Designing a minibinder against a blue (type 1) copper domain-containing protein

The target is a blue (type 1) copper domain-containing protein from Alphaproteobacteria.

Target sequence: MLQRYYIKDRISEELQVEMLEMSYSPEILYSEVGDKIIWPKSKGHNVEFIAGPTGFSPPKRSKMNKQFDVVLDIPGVYYYWCTPHKGTGMIGLIVVGKDISNKNEISNAKAVGKSKKKLAGLIEKLND

Starting binder sequence: QPLVVHPGSASPEEIEEMRRLLRRYRIRLYRLRKALAQANSPEIRARLRRYIRETERRYRLVRRVLRAALQ

All structures and binding effects described here are predicted by computation; none has been measured in a laboratory.

Trial 1. The starting design is the first baseline. R24K changes a residue in the binder's first helix, where Arg24 rests on target Val71 and forms a salt bridge with Asp73. The mutation is predicted to be deleterious, and no reliable bound structure emerges. Lysine keeps the charge, so arginine's longer reach and broader hydrogen-bonding group may matter here.

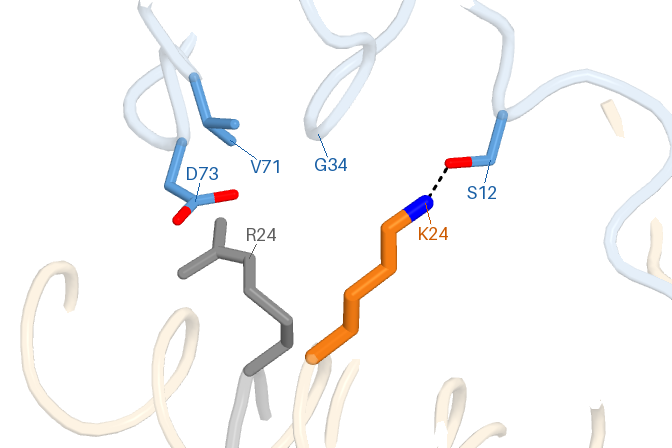
R24K near target Val71 and Asp73, with the old side chain in gray, the new one in orange and target residues in blue. The close-ups each come from a single predicted structure, whose polar contacts are dashed; the discussion ignores those that don't recur across predictions.

Trial 2. R28L+R31V replaces two more arginines on that helix. Binder Arg28 lies against target Val33 and forms salt bridges with Asp9 and Asp73, while binder Arg31 also pairs with Asp73. The variant ranks far worse and cannot be placed with confidence. Removing two positive charges from an acidic patch is a plausible cause, though their separate effects are unknown.

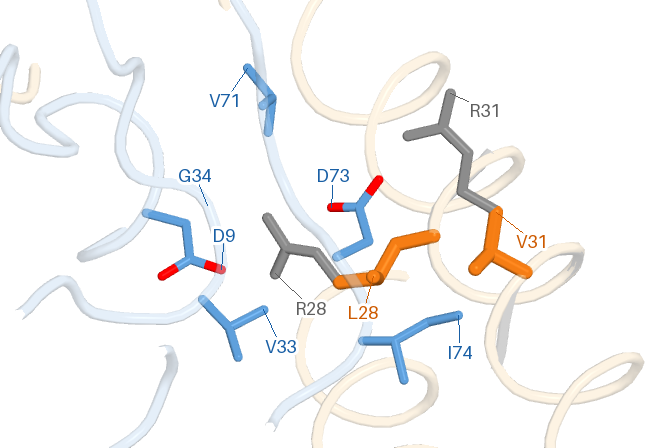
R28L+R31V laid onto the baseline pose, near target Asp9, Val33 and Asp73.

Trial 3. R31M changes only binder Arg31, the partner of target Asp73. It is predicted to be neutral, so the baseline stands. Met31 lies against target Asp73 and Ile74, and elsewhere binder Glu17 loses its salt bridge with target Arg10. Nonpolar contact with Ile74 apparently can make up for the charge at position 31.

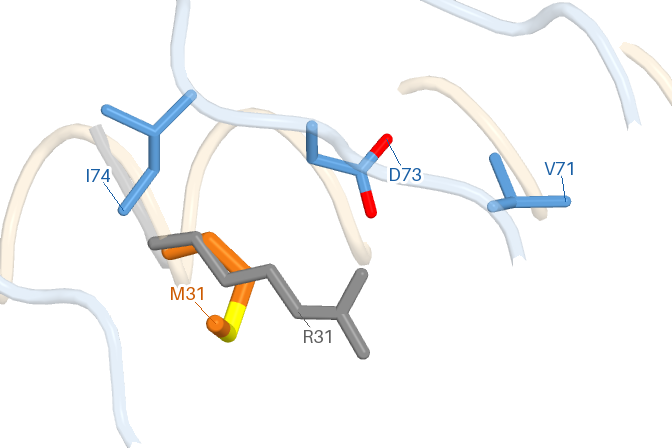
R31M beside target Val71, Asp73 and Ile74.

Trial 4. H6S+R47L alters binder His6, a loop residue touching target Leu2, and binder Arg47, which forms a salt bridge from the second helix to target Asp99. The variant is expected to be a much weaker binder. With no dependable model of the complex, the loss cannot be traced to either mutation.

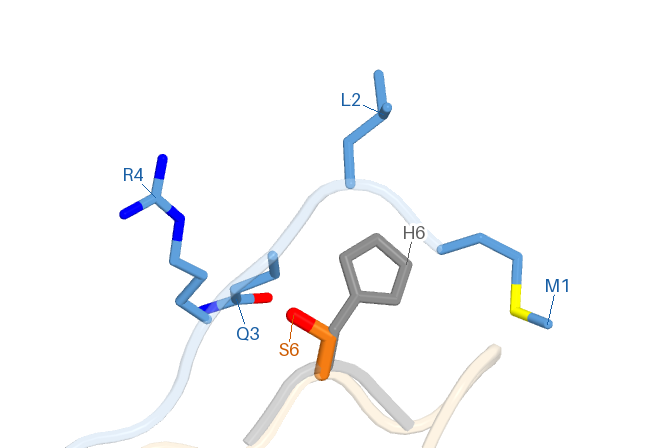
H6S laid onto the baseline pose, near target Leu2, Gln3 and Arg4.

Trial 5. H6D+E17D places aspartate at both binder His6, next to target Leu2, and binder Glu17, which pairs with target Arg10 from the first helix. The result ranks about level with the baseline, which is retained. Asp6 only grazes target Gln3 and Arg4, and Asp17 just reaches target Ile11. Neither original contact seems essential.

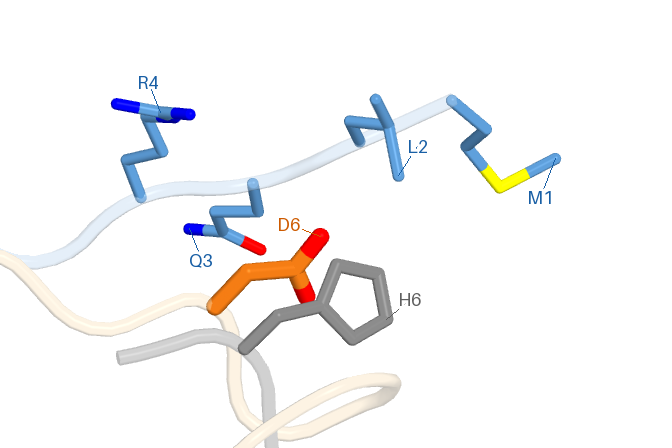
H6D near target Leu2, Gln3 and Arg4.

Trial 6. R28K+R47N changes binder Arg28, which spans target Asp9 and Asp73, and binder Arg47, the partner of target Asp99. The pair is expected to reduce affinity sharply, and the binding mode becomes uncertain. Lysine may span two carboxylates less well than arginine, but the second mutation prevents a firm conclusion.

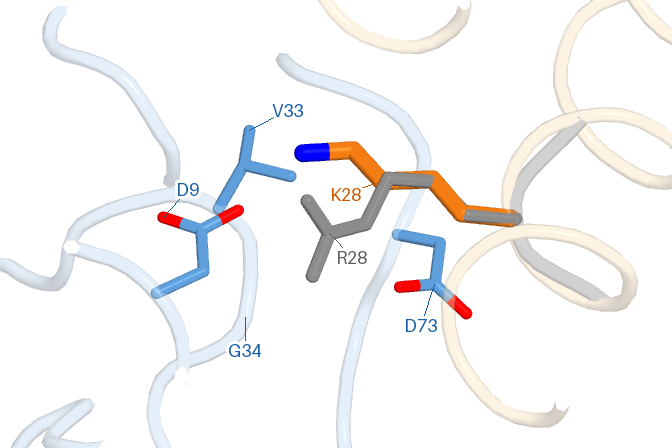
R28K laid onto the baseline pose, near target Asp9, Val33 and Asp73.

Trial 7. Q38Y+R47Y introduces two tyrosines. Binder Gln38, late in the first helix, hydrogen-bonds to the backbone of target Gly55, and binder Arg47 pairs with target Asp99. The variant ranks worse, without a trustworthy pose. Bulky rings may fit poorly against these target loops, although either mutation could be responsible.

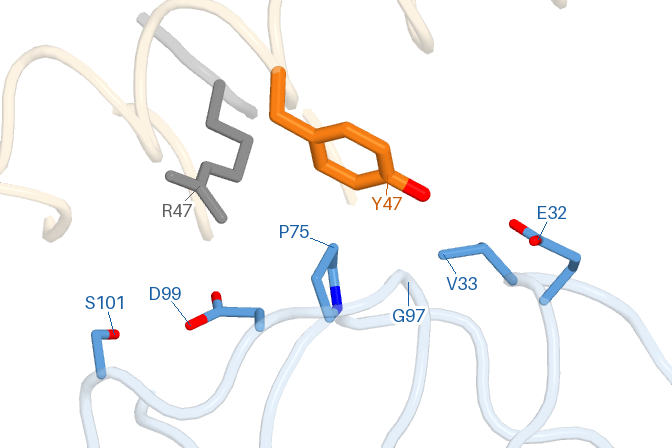
R47Y near target Pro75, Gly97 and Asp99.

Trial 8. L3W+V62M enlarges two binder residues that contact target Ile7. Leu3, in the binder's strand, also makes a backbone hydrogen bond to Ile7 and touches target Arg10; Val62 sits in the second helix. The combination is predicted to be deleterious. Both new residues still meet Ile7, the backbone bond survives, and binder Leu61 and Val65 join them there. Binder Tyr25 trades packing on target Asp9 for a hydrogen bond. However, the binder loses the contacts of residues 3 and 17 with target Arg10, and of Pro7 with target Tyr5. The added bulk may shift the fit around the paired strands.

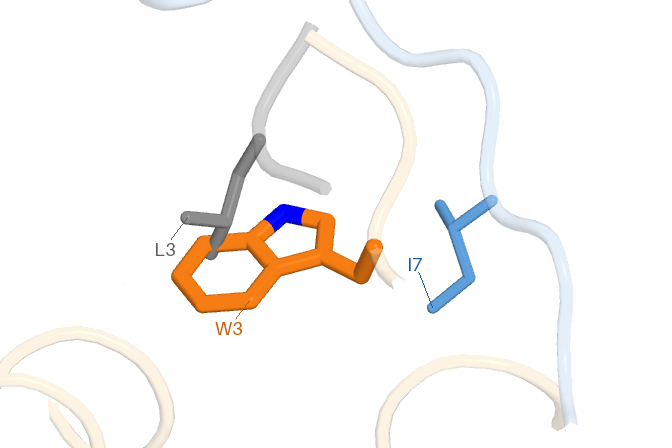
L3W beside target Ile7, with the old binder laid onto the new pose.

Trial 9. Y25F+R31I changes first-helix binder residues Tyr25, which rests on target Asp9, and Arg31, which pairs with target Asp73. No clear change in affinity is expected, and the baseline is kept. Phe25 stays on Asp9, while Ile31 meets Asp73 and Ile74, as methionine does. A few contacts appear elsewhere, including binder Leu32 with target Ile74, and others vanish, including two with target Arg10. Again, a nonpolar residue that reaches Ile74 seems an adequate substitute at 31.

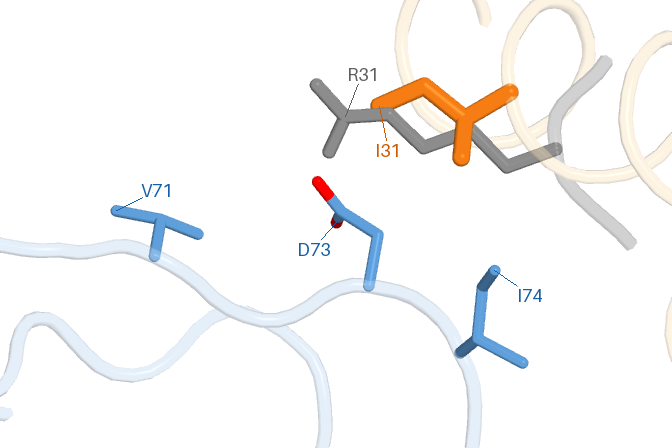
R31I beside target Val71, Asp73 and Ile74.

Trial 10. Y25H+R31G alters the same binder residues, Tyr25 at target Asp9 and Arg31 at target Asp73. This variant ranks far worse, and its placement is unreliable. Glycine offers neither charge nor side-chain packing and tends to destabilize helices, but the smaller, more polar histidine may also contribute.

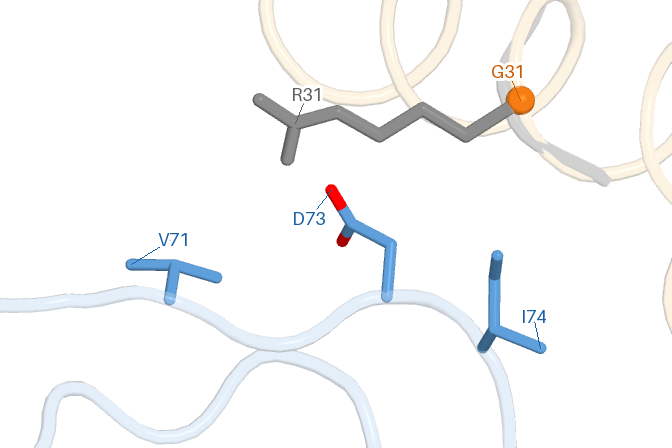
R31G laid onto the baseline pose, near target Val71, Asp73 and Ile74.

Trial 11. R28H changes only binder Arg28, which contacts target Asp9, Val33 and Asp73. It is predicted to be strongly deleterious, and no convincing complex forms in the model. Histidine is shorter and mostly uncharged at neutral pH, so it probably cannot bridge the two aspartates.

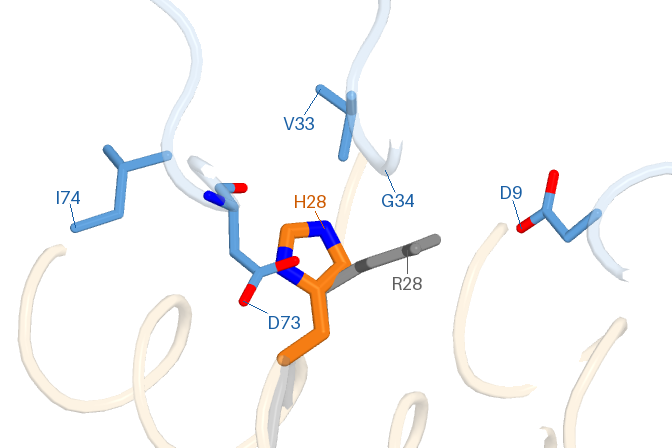
R28H laid onto the baseline pose, near target Asp9, Val33 and Asp73.

Trial 12. R31Y+R47T removes the binder's salt bridges from Arg31 to target Asp73 and from Arg47 to target Asp99. A large drop in affinity is expected, and the pose is in doubt. Since position 31 can do without its charge, the cause may be the tyrosine's shape, threonine's poor fit to a helix, or the two changes together.

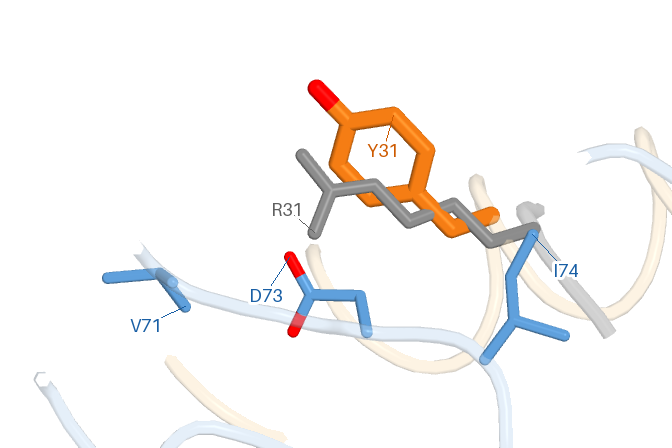
R31Y near target Val71, Asp73 and Ile74.

Trial 13. R28Q puts an uncharged amide in place of binder Arg28, between target Asp9 and Asp73. The variant is expected to be a weaker binder, and its position on the target is unresolved. Glutamine can donate hydrogen bonds but cannot form salt bridges. Together with the histidine result, this suggests that the site needs arginine's combination of charge and length.

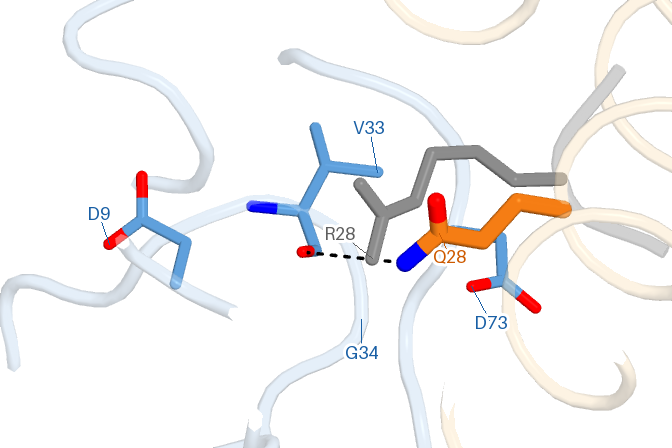
R28Q near target Asp9, Val33 and Asp73.

Trial 14. L3M+I44E changes binder Leu3, which contacts target Ile7 and Arg10, and binder Ile44, a second-helix residue that only brushes target Ser101. The pair is predicted to be beneficial and becomes the baseline. Met3 keeps the backbone bond and packing with Ile7, though not the Arg10 contact, and Glu44 hydrogen-bonds to target Thr54. Binder Leu32, Arg47 and Tyr51 gain contacts with target Ile74, Pro75 and Asp99, respectively. Binder Arg28 loses its bridge to target Asp9 in this model, and binder Leu61 leaves target Tyr5. The new polar link to Thr54 is a plausible source of the gain, but neither mutation is tested alone.

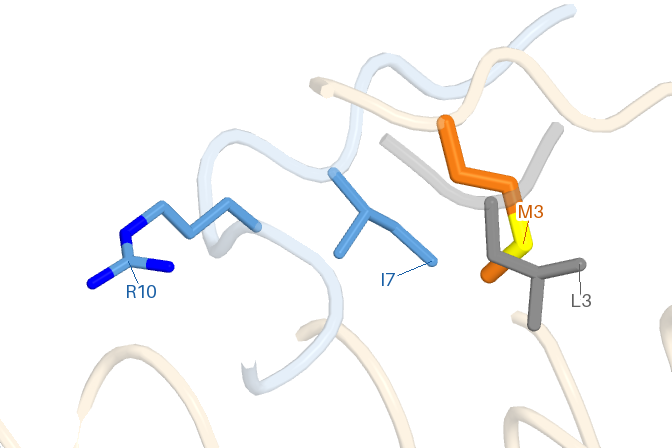
L3M beside target Ile7 and Arg10.

Trial 15. A35T+L48V changes one binder residue in each helix. Ala35 lightly touches target Thr54, Gly55 and Ile74, and Leu48 just reaches Ile74. The variant ranks far worse than the baseline, with no credible bound arrangement. Both new side chains branch close to the backbone, which helices disfavor. Threonine may also crowd the target, or valine may fall short of it.

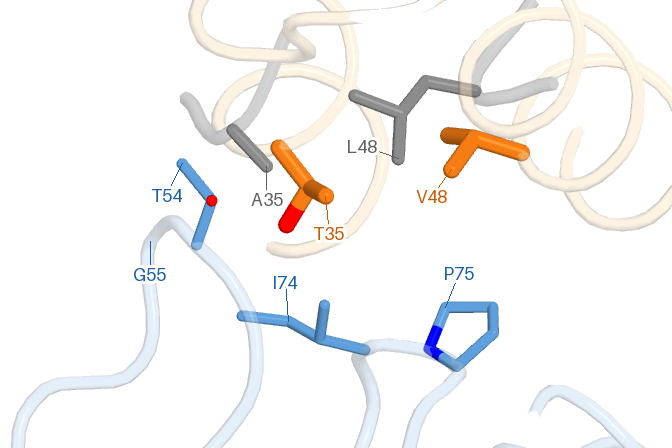
A35T+L48V near target Thr54, Gly55, Ile74 and Pro75.

Trial 16. R47S shortens binder Arg47, which now forms both a salt bridge with target Asp99 and a hydrogen bond to the backbone of target Pro75. The mutation is expected to enhance affinity and is carried into the baseline. Ser47 makes only faint contact with those residues. Binder Ala35, Leu48 and Tyr51 settle against target Ile74, Pro75 and Val33, respectively, while the Leu32 contact and the Tyr51 hydrogen bond gained earlier disappear. A small side chain may let the helices seat more closely. The salt bridge is dispensable here, so the earlier losses involving position 47 may reflect the accompanying mutations, the particular replacements or the different baseline.

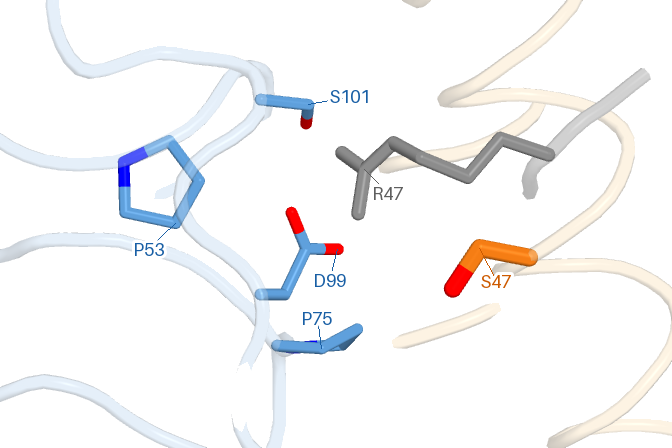
R47S near target Pro75, Asp99 and Ser101.

Trial 17. H6N+L48F changes binder His6, now resting on target Arg4, and binder Leu48, which lies against target Pro75. The variant ranks better and becomes the baseline. Asn6 touches target Leu2, and Phe48 covers both Ile74 and Pro75. Binder Ala39 also meets target Thr54, and binder Glu44 adds a hydrogen bond to that residue's backbone. The ring probably fills this nonpolar patch more completely, although a contribution from Asn6 cannot be excluded.

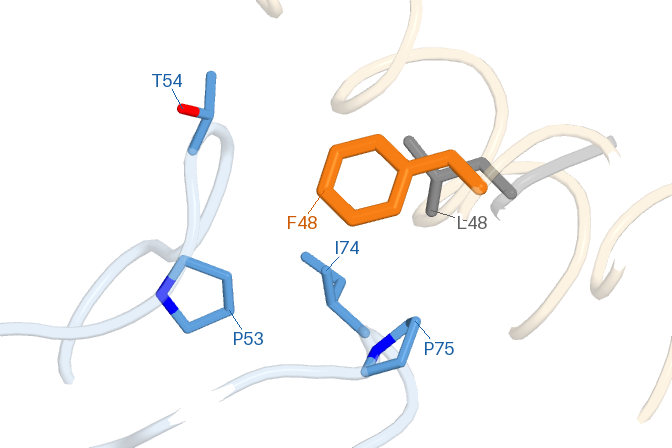
L48F beside target Thr54, Ile74 and Pro75.

The best design overall carries L3M+H6N+I44E+R47S+L48F. It ranks far better than the starting design, and its interface is predicted with confidence.

Final binder sequence: QPMVVNPGSASPEEIEEMRRLLRRYRIRLYRLRKALAQANSPEERASFRRYIRETERRYRLVRRVLRAALQ

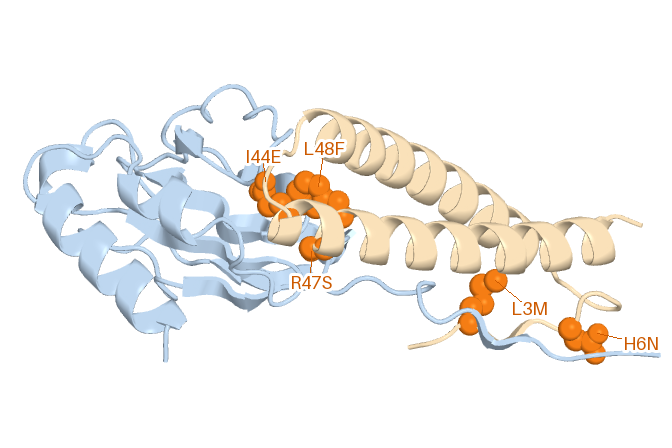
The final complex, with the target in pale blue, the binder in pale orange and the side chains that differ from the start as orange spheres.

The predictions favor a binder that meets the target's acidic patch with arginine. Binder Arg28, which bridges target Asp9 and Asp73 in the final model, ranks above every replacement tried. Arg24 is preferred to lysine, although it is not among the final model's main contacts. Position 31 is more permissive, accepting arginine at Asp73, or methionine or isoleucine reaching Ile74.

The binder's strand keeps backbone hydrogen bonds from residues 3 and 5 to target Ile7 and Tyr5, with moderately sized nonpolar side chains at 3, 62 and 65 covering those two residues. Near the target's loops, the favored combination is a small Ala35 and an aromatic Phe48 against the Ile74 and Pro75 patch, Glu44 hydrogen-bonding to Thr54, and a small Ser47, which hydrogen-bonds to Asp99 in the final model. Binder positions 6 and 17 appear to tolerate some variation.

The clearest things to avoid are replacing binder Arg28 and shortening Arg24 to lysine. On the weaker evidence of paired mutations, the predictions also disfavor extra bulk at 3 and 62, glycine, valine or tyrosine at 31, tyrosines at 38 and 47, and side chains that branch near the backbone at 35 and 48.